A minibinder against a RusA family endodeoxyribonuclease

A phenylalanine on a strand near the target's N-terminus lay beneath both a helix and a strand of our starting binder. The target was the RusA family crossover junction endodeoxyribonuclease of Helcococcus kunzii, and the binder was an 87-residue minibinder. Every structure and outcome here was predicted by computer, and none was tested at the bench.

The target sequence: MEDRQKNNIIEFFIPLEDVPTKTAQEQRINCVNNKPIVYKDKELEDIENLFCGHLFSYTPDKPIKGPISLTTKWLFKNNGSHKNGEWKETKPDTTNLIKLFEDCMTKVGFWGDDCQVASNLIQKFWADIPGIYVKIEKL

The starting design: GELIFDKSEFSEDDLEYLVDFLSKNELSFDFEVNGLNVNTIISADLEKKIINVKYKSKEELSEKELKEFKEKVKKYLFSLAKFLKSN

Modelled complex:
């Protein structure tokens, strides 16, 4: 009997009432002894911990090897001024969202290095069900 | 407590996507109903093509509260199906 699931796909949804909008691009840079030092904002660290906490439940038993296709759908709570499923055309930038999220996925053990993500689809919407949809396919 | 959703509540297409997803991916989160926090676990049985909802709250839900809870879960699942079906 053929298996409907090819065992190459990890899919999940993270319900989050308030999907964070702060991104890695908002990191601050300070100088100490005339040398630049990149500081990680406390709020950004809190967001990373939130992501890692949710992601940890979905990590595979072993880090995924080989090339990966990653799809994420970012569902931002609709306050009544938009329709459910409407494309979100305001901040945050998709590239900044995914950079932070991929770093978290690497940290918790989905793969060894995020350079393995060879295909990356990132979508953001206004939605009645706020959260993050994630699909990972081994290529 | 438990609730079941099936083809009487959803189109066949929506149910197919929901059951496929939820049979592999349990969802766990809380709904708020009349000030009560309702811990909710949603899963599915692929063979029976049903969605199972297990719930728990500190106080038993009244008939009115249970109806409201069921409507909230149905609305949530309807929206989830929309996003599962989008590219």
């Amino acid at each position: 009997m053929e298996d409907r699931q090819k065992n190459n796909i990890i899919e999940f949804f993270i319900p989050l009432e308030d999907v964070p909008t702060k991104t890695a691009q908002e990191q601050r840079i300070n100088c100490v002894n005339n040398k630049p030092i990149v500081y990680k904002d406390k709020e950004l660290e809190d967001i990373e911990n939130l992501f890692c906490g949710h992601l940890f439940s979905y990590t595979p038993d072993k880090p995924i090897k080989g090339p990966i296709s990653l799809t994420t759908k970012w569902l931002f709570k609709n306050n009544g001024s938009h329709k459910n499923g409407e494309w979100k055309e305001t901040k945050p930038d998709t590239t900044n969202l995914i950079k932070l999220f991929e770093d978290c996925m690497t940290k918790v053990g989905f793969w060894g290095d995020d350079c393995q993500v060879a295909s990356n689809l990132i979508q953001k919407f206004w939605a009645d069900i706020p959260g993050i949809y994630v699909k990972i396919e081994k290529l | 407590g438990e609730l079941i959703f099936d083809k009487s509540e959803f189109s066949e297409d929506d149910l197919e996507y929901l059951v496929d997803f939820l049979s592999k991916n349990e969802l766990s989160f809380d709904f708020e109903v009349n000030g009560l926090n309702v811990n909710t676990i949603i899963s599915a049985d692929l063979e029976k093509k049903i969605i199972n909802v297990k719930y728990k709250s500190k106080e038993e839900l009244s008939e009115k509260e249970l109806k409201e809870f069921k409507e909230k879960v149905k609305k949530y699942l309807f929206s989830l199906a929309k996003f599962l079906k989008s590219n």

That phenylalanine was target F13. Binder F21, L27 and L29's starting counterpart, F29, covered the stretch around it, from target E11 to P15. The binder's second helix ran past target I129 and set its own F83 among target L75, G85, F125 and A127. Each variant was made from the current lead, meaning the best design so far, and all mutations were in the binder.

We began with K24T/Y76E. K24, in the first helix, had touched target Q5, and Y76, in the second, had rested on target I129. The prediction was a large regression from the starting design, with no reliable placement of the binder. Putting a charge beside the hydrophobic isoleucine may have been costly, but the two mutations were not separated.

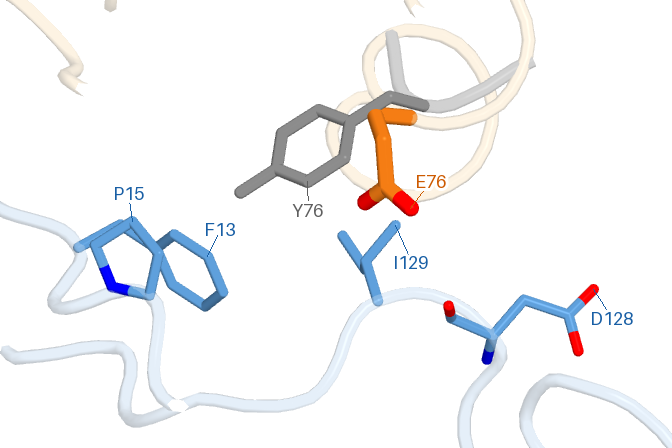
Y76E is laid onto the earlier pose near target F13, P15, D128 and I129, with the old side chain gray, the new one orange and target residues blue. Dashes in these pictures mark polar contacts in a single prediction; the text counts only contacts that most of the models share.

L84Q changed a second-helix leucine that lay against target Y133. Against the current lead, this variant lost heavily on predicted affinity, and no convincing complex emerged. Glutamine is similar in size but polar, so the spot probably needed a hydrophobic partner for the tyrosine ring.

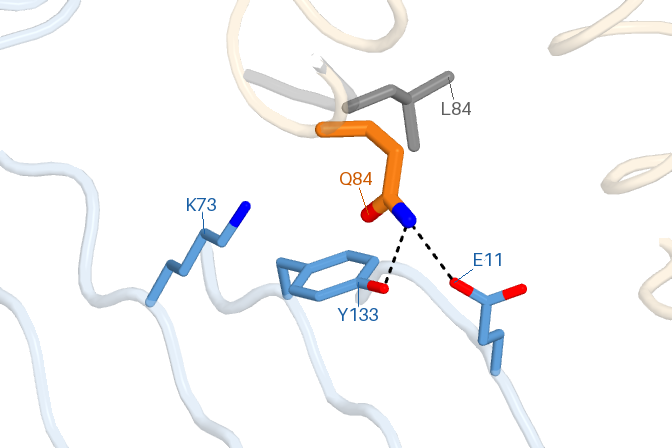
L84Q is shown with target E11, K73 and Y133.

In L80V/S86R, the second-helix leucine had touched target I129, while the serine, in the tail, had hydrogen-bonded to target K73. Carrying both mutations, the modelled complex appeared less stable than the current lead. R86 kept a backbone bond to target K73 and reached target G85, W87 and F125, but V80 made no lasting contact, and binder F83 left target I129. The new contacts perhaps could not repay the lost packing.

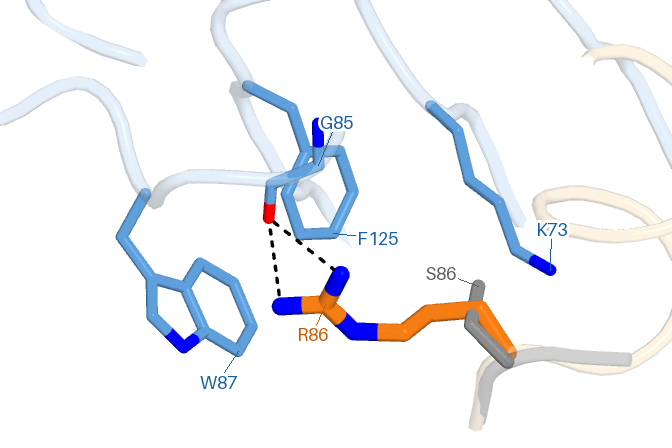
S86R is shown with target K73, G85, W87 and F125.

Next came N25S/E68D. N25, in the loop after the first helix, had hydrogen-bonded to the backbone of target E11, while E68, in the second helix, had no regular partner on the target. With these mutations, predicted affinity climbed, and the variant became the current lead. S25 settled against target F12, D68 stayed out of contact, and binder F83 lost target I129. The smaller serine may have fitted the strand better, though neither mutation was tested alone.

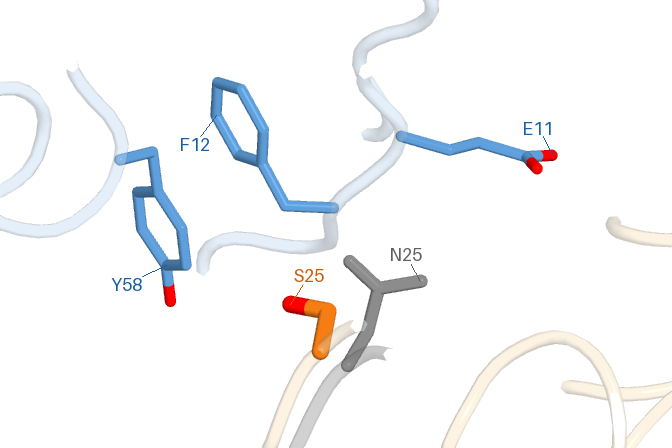
N25S is shown with target E11, F12 and Y58.

F21L replaced the first-helix ring that spanned target E11, F12 and F13. The computed result was a steep regression from the current lead. Leucine reached only target F12, the binder shifted, and binder F83 and S86 lost hydrogen bonds to target K73, although binder N87 gained one. The broad ring seemed to help position even the far end of the interface.

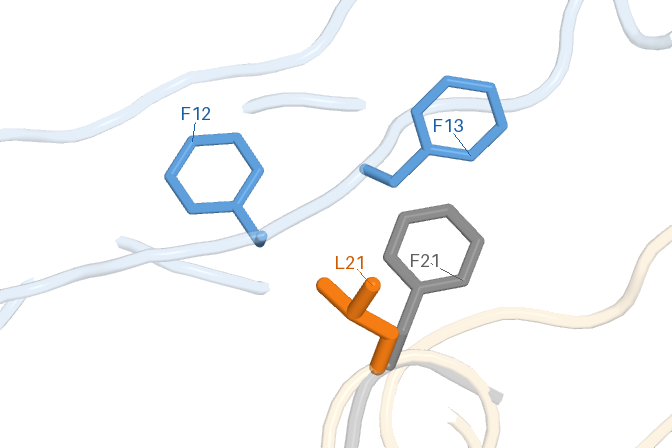
F21L is shown with target F12 and F13, the old binder laid onto the new pose.

K82E/L84K altered second-helix residues that had touched target N84 and Y133, respectively. Against the current lead, the variant lost badly on expected affinity, and its position on the target was uncertain. As with L84Q, a hydrophobic leucine had turned polar, a plausible cause, though the charge reversal at binder position 82 may have contributed.

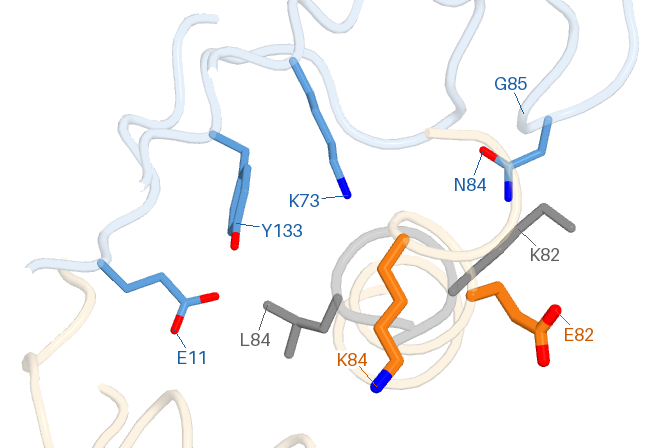
K82E/L84K is laid onto the earlier pose near target K73, N84 and Y133.

In K24R/F29L, the lysine by now had no persistent target contact, and the phenylalanine, on the second strand, lay on target P15. With this pair, the predicted complex appeared more stable, and it took over as the current lead. R24 formed a salt bridge with target E11, L29 still covered target P15, and binder F83 regained target I129. Arginine's long reach to the carboxylate offered a likely explanation, but the leucine could have helped too.

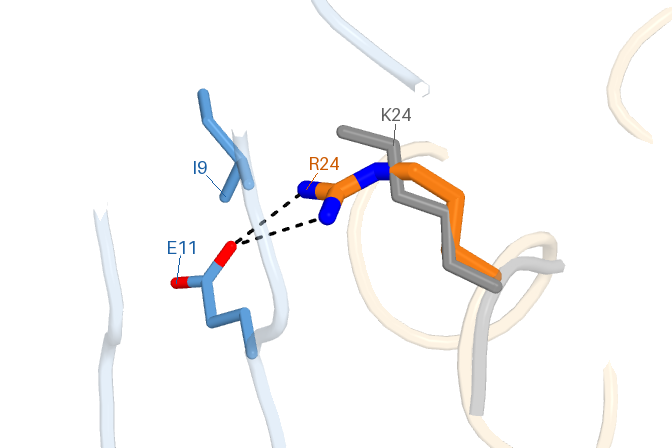
K24R is shown with target I9 and E11.

K49R changed a fourth-strand residue with no steady hold on the target. Predicted affinity was roughly preserved, and the mutation was not kept. Arginine found no partner either, as one might expect of a conservative swap away from the interface.

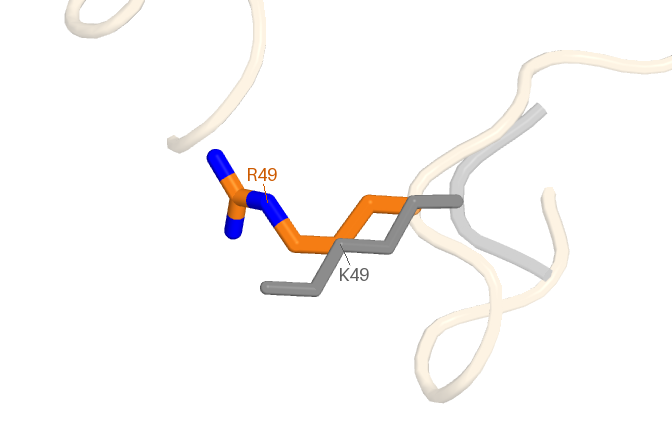
K49R is shown with no target residue near enough to draw.

R24F/S25N replaced the arginine paired with target E11 and the serine against target F12. The prediction was a regression from the current lead. F24 leaned on target K6, while N25 touched target F12 and bonded to the backbone of target E11. That hydrogen bond apparently did not make up for the missing salt bridge.

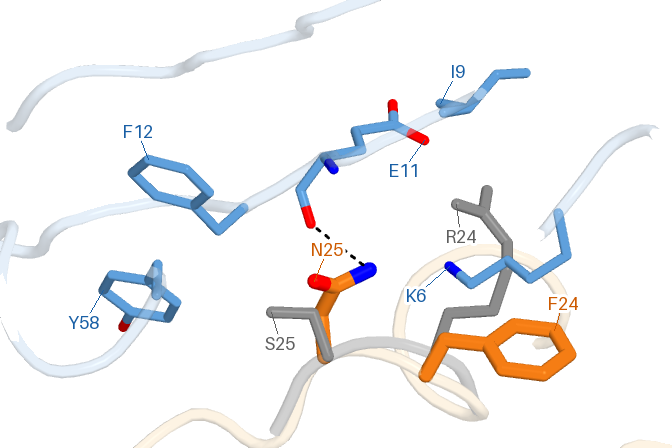
R24F/S25N is shown with target K6, I9, E11 and F12.

F21Y added a hydroxyl to the ring then touching target E11, F12, F13 and Y133. Against the current lead, it lost by a wide margin on computed affinity. Tyrosine stayed on target E11 and F12 and hydrogen-bonded to the backbone of target F13, but no longer packed against that residue or target Y133. Accommodating the hydroxyl probably spoiled a close nonpolar fit.

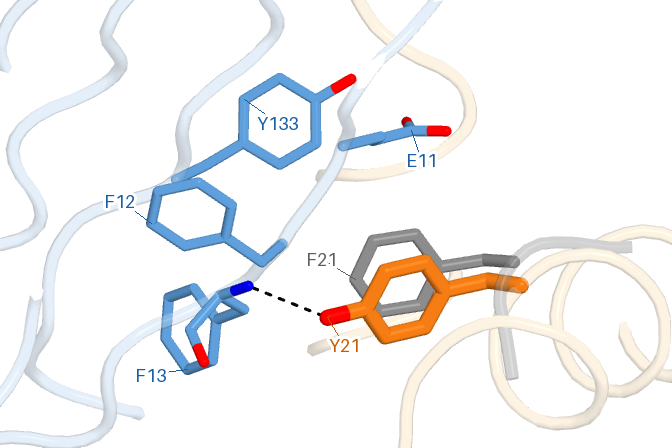
F21Y is shown with target E11, F12, F13 and Y133.

F21Y/L80A combined that same mutation with shortening the leucine that bridged target F13 and I129. Carrying both, the modelled complex appeared far less stable than the current lead, and no dependable pose was found. Tyrosine alone had been damaging, so the alanine's share remained unknown.

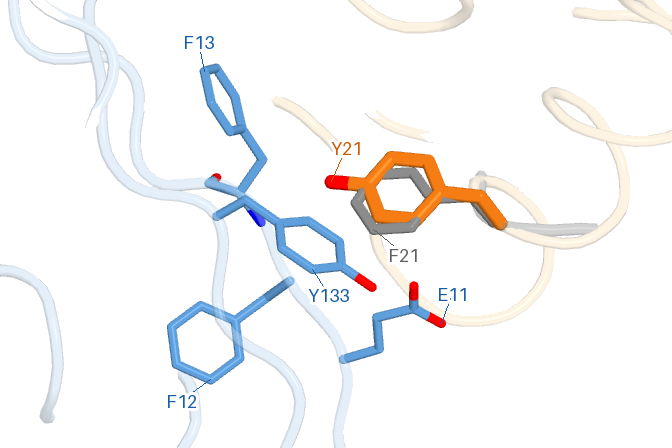
F21Y, from F21Y/L80A, is laid onto the earlier pose near target E11, F12, F13 and Y133.

R24Y/S79M changed the partner of target E11 and a second-helix serine resting on target I129. Here predicted affinity fell sharply. Y24 lay against target R4, and M79 touched target N84 and I129. The lost charge pair, extra bulk at binder position 79, or both could have been responsible.

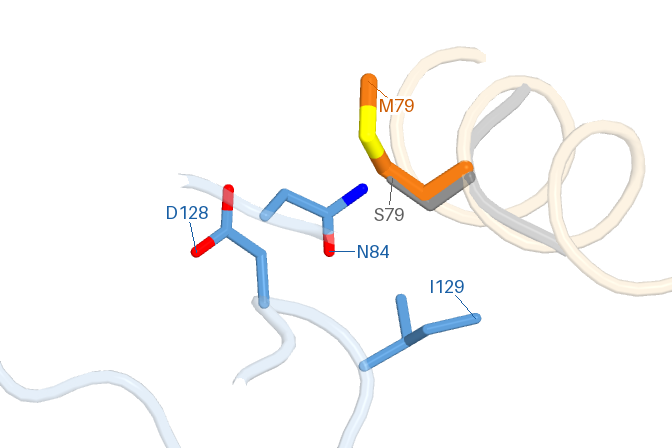
S79M is shown with target N84, D128 and I129.

L27K/L29M took us to the second strand, where L27 had covered target F13 and P15, and L29 had shared that proline. The computed outcome was a major regression from the current lead, and the binder could not be placed with confidence. Methionine remains hydrophobic, so I suspected the charged lysine on this nonpolar patch, without being able to isolate it.

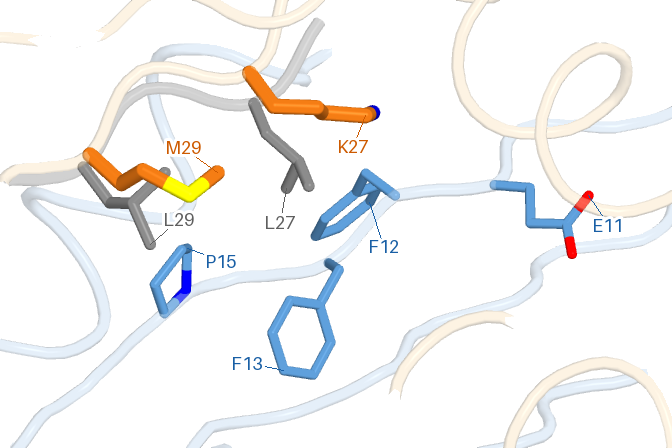
L27K/L29M is laid onto the earlier pose near target E11, F12, F13 and P15.

F21H/R24E altered the ring over target F13 and its neighbours, along with the arginine bridging to target E11. Against the current lead, the variant lost severely on predicted affinity and yielded no trustworthy pose. Histidine is smaller and more polar than phenylalanine, and glutamate would be expected to repel target E11, so either might have hurt.

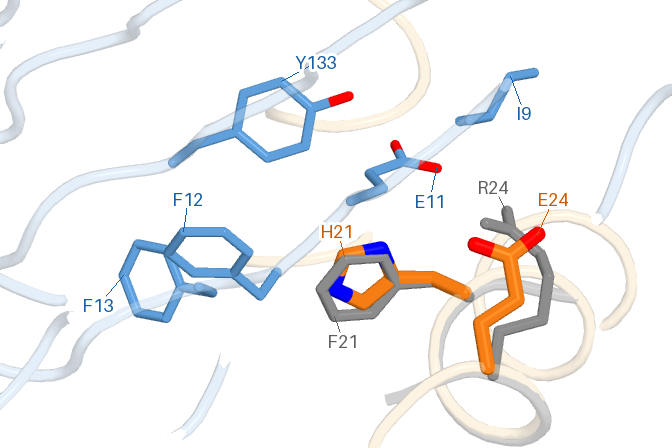
F21H/R24E is laid onto the earlier pose near target E11, F12, F13 and Y133.

R24M/S79Q again changed the residues facing target E11 and I129. With these, the modelled complex looked much less stable than the current lead. M24 touched target I9, while Q79 stayed on target I129 and hydrogen-bonded to target N84. Once more, added contacts seemed a poor exchange for the salt bridge, although glutamine may have carried its own cost.

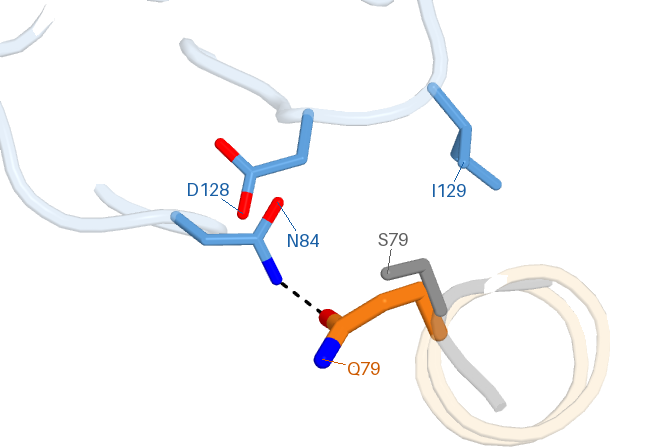
S79Q is shown with target N84, D128 and I129.

S79G removed the small side chain beside target I129. With this mutation alone, expected affinity slipped. Glycine only grazed the isoleucine, and its flexibility may also have loosened the helix.

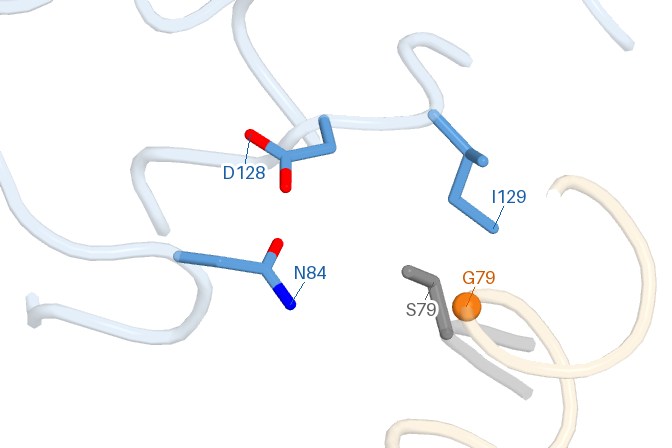
S79G is shown with target N84, D128 and I129.

K82P replaced a lysine near the end of the second helix that only brushed target N84 and G85. The prediction was an improvement, making this the current lead. Proline itself hardly met target N84, but binder S79 gained a backbone hydrogen bond to that residue. Meanwhile binder F83 lost target I129, and binder S86 lost its backbone bond to target K73. Proline may have reshaped the helix end favorably, though the contacts alone did not explain the gain.

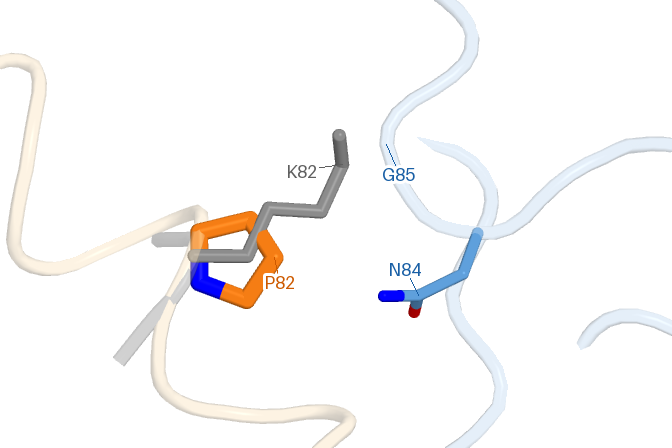
K82P is shown with target N84 and G85.

F21K/N87E changed the ring on target E11, F12 and F13, and the terminal residue that skimmed target E11, K73, Y133 and K135. Against the current lead, it lost greatly on modelled affinity. E87 formed salt bridges with target K73 and K135, but K21 held nothing steadily, the binder shifted, and binder R24 parted from target E11. New charge pairs at the tail apparently could not replace the ring.

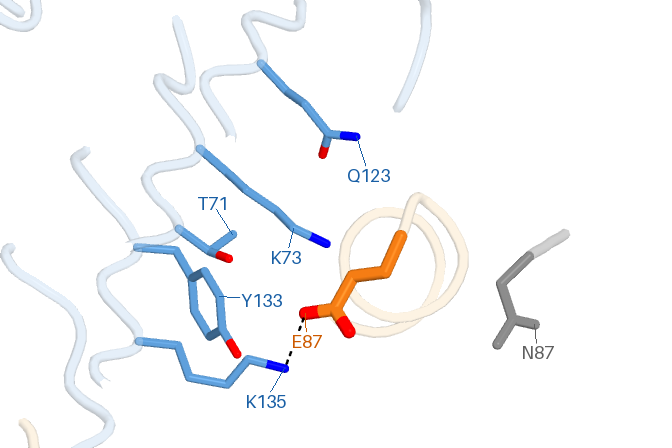
N87E is shown with target K73, Y133 and K135, the old binder laid onto the new pose.

F21L/F83M replaced that same ring and the one nestled among target L75, N84, G85, F125 and A127. With both mutations, predicted affinity dropped steeply. L21 touched only target E11, whereas M83 kept its predecessor's contacts apart from target A127. F21L had already been very costly alone, so this said little about methionine.

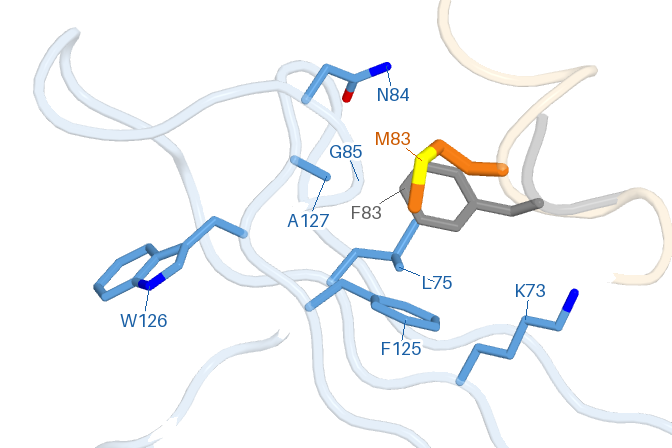
F83M is shown with target K73, L75, N84, G85, F125 and A127.

The best design overall carried K24R/N25S/F29L/E68D/K82P. It was predicted to bind far better than the start, with a confidently modelled interface.

Its sequence: GELIFDKSEFSEDDLEYLVDFLSRSELSLDFEVNGLNVNTIISADLEKKIINVKYKSKEELSEKELKDFKEKVKKYLFSLAPFLKSN

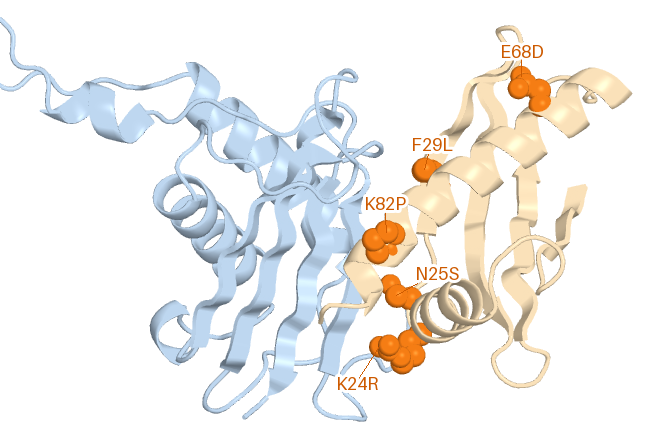
The whole final complex is shown with the target pale blue, the binder pale orange and side chains that differ from the start as orange spheres.

So what did this target want? Most clearly, the predictions favored phenylalanine at binder position 21, across target E11, F12 and F13, where even leucine and tyrosine fell far short. They also favored leucine at 84 against target Y133. With less certainty, because those mutations came in pairs, they favored leucines at 27 and 80 around target F13 and I129, and tyrosine at 76 on target I129, while leucine at 29 sufficed for target P15. Binder F83 occupied the patch by target L75, F125 and A127, though it was never changed alone.

Around that hydrophobic core, the favored binder had arginine at 24 to pair with target E11, serine at 25 beside the strand, serine at 79 against target I129, and proline at 82 near target N84. The predictions argued against polar or charged side chains in the core, glycine at 79, and giving up core packing or the salt bridge to target E11 for extra contacts at the rim.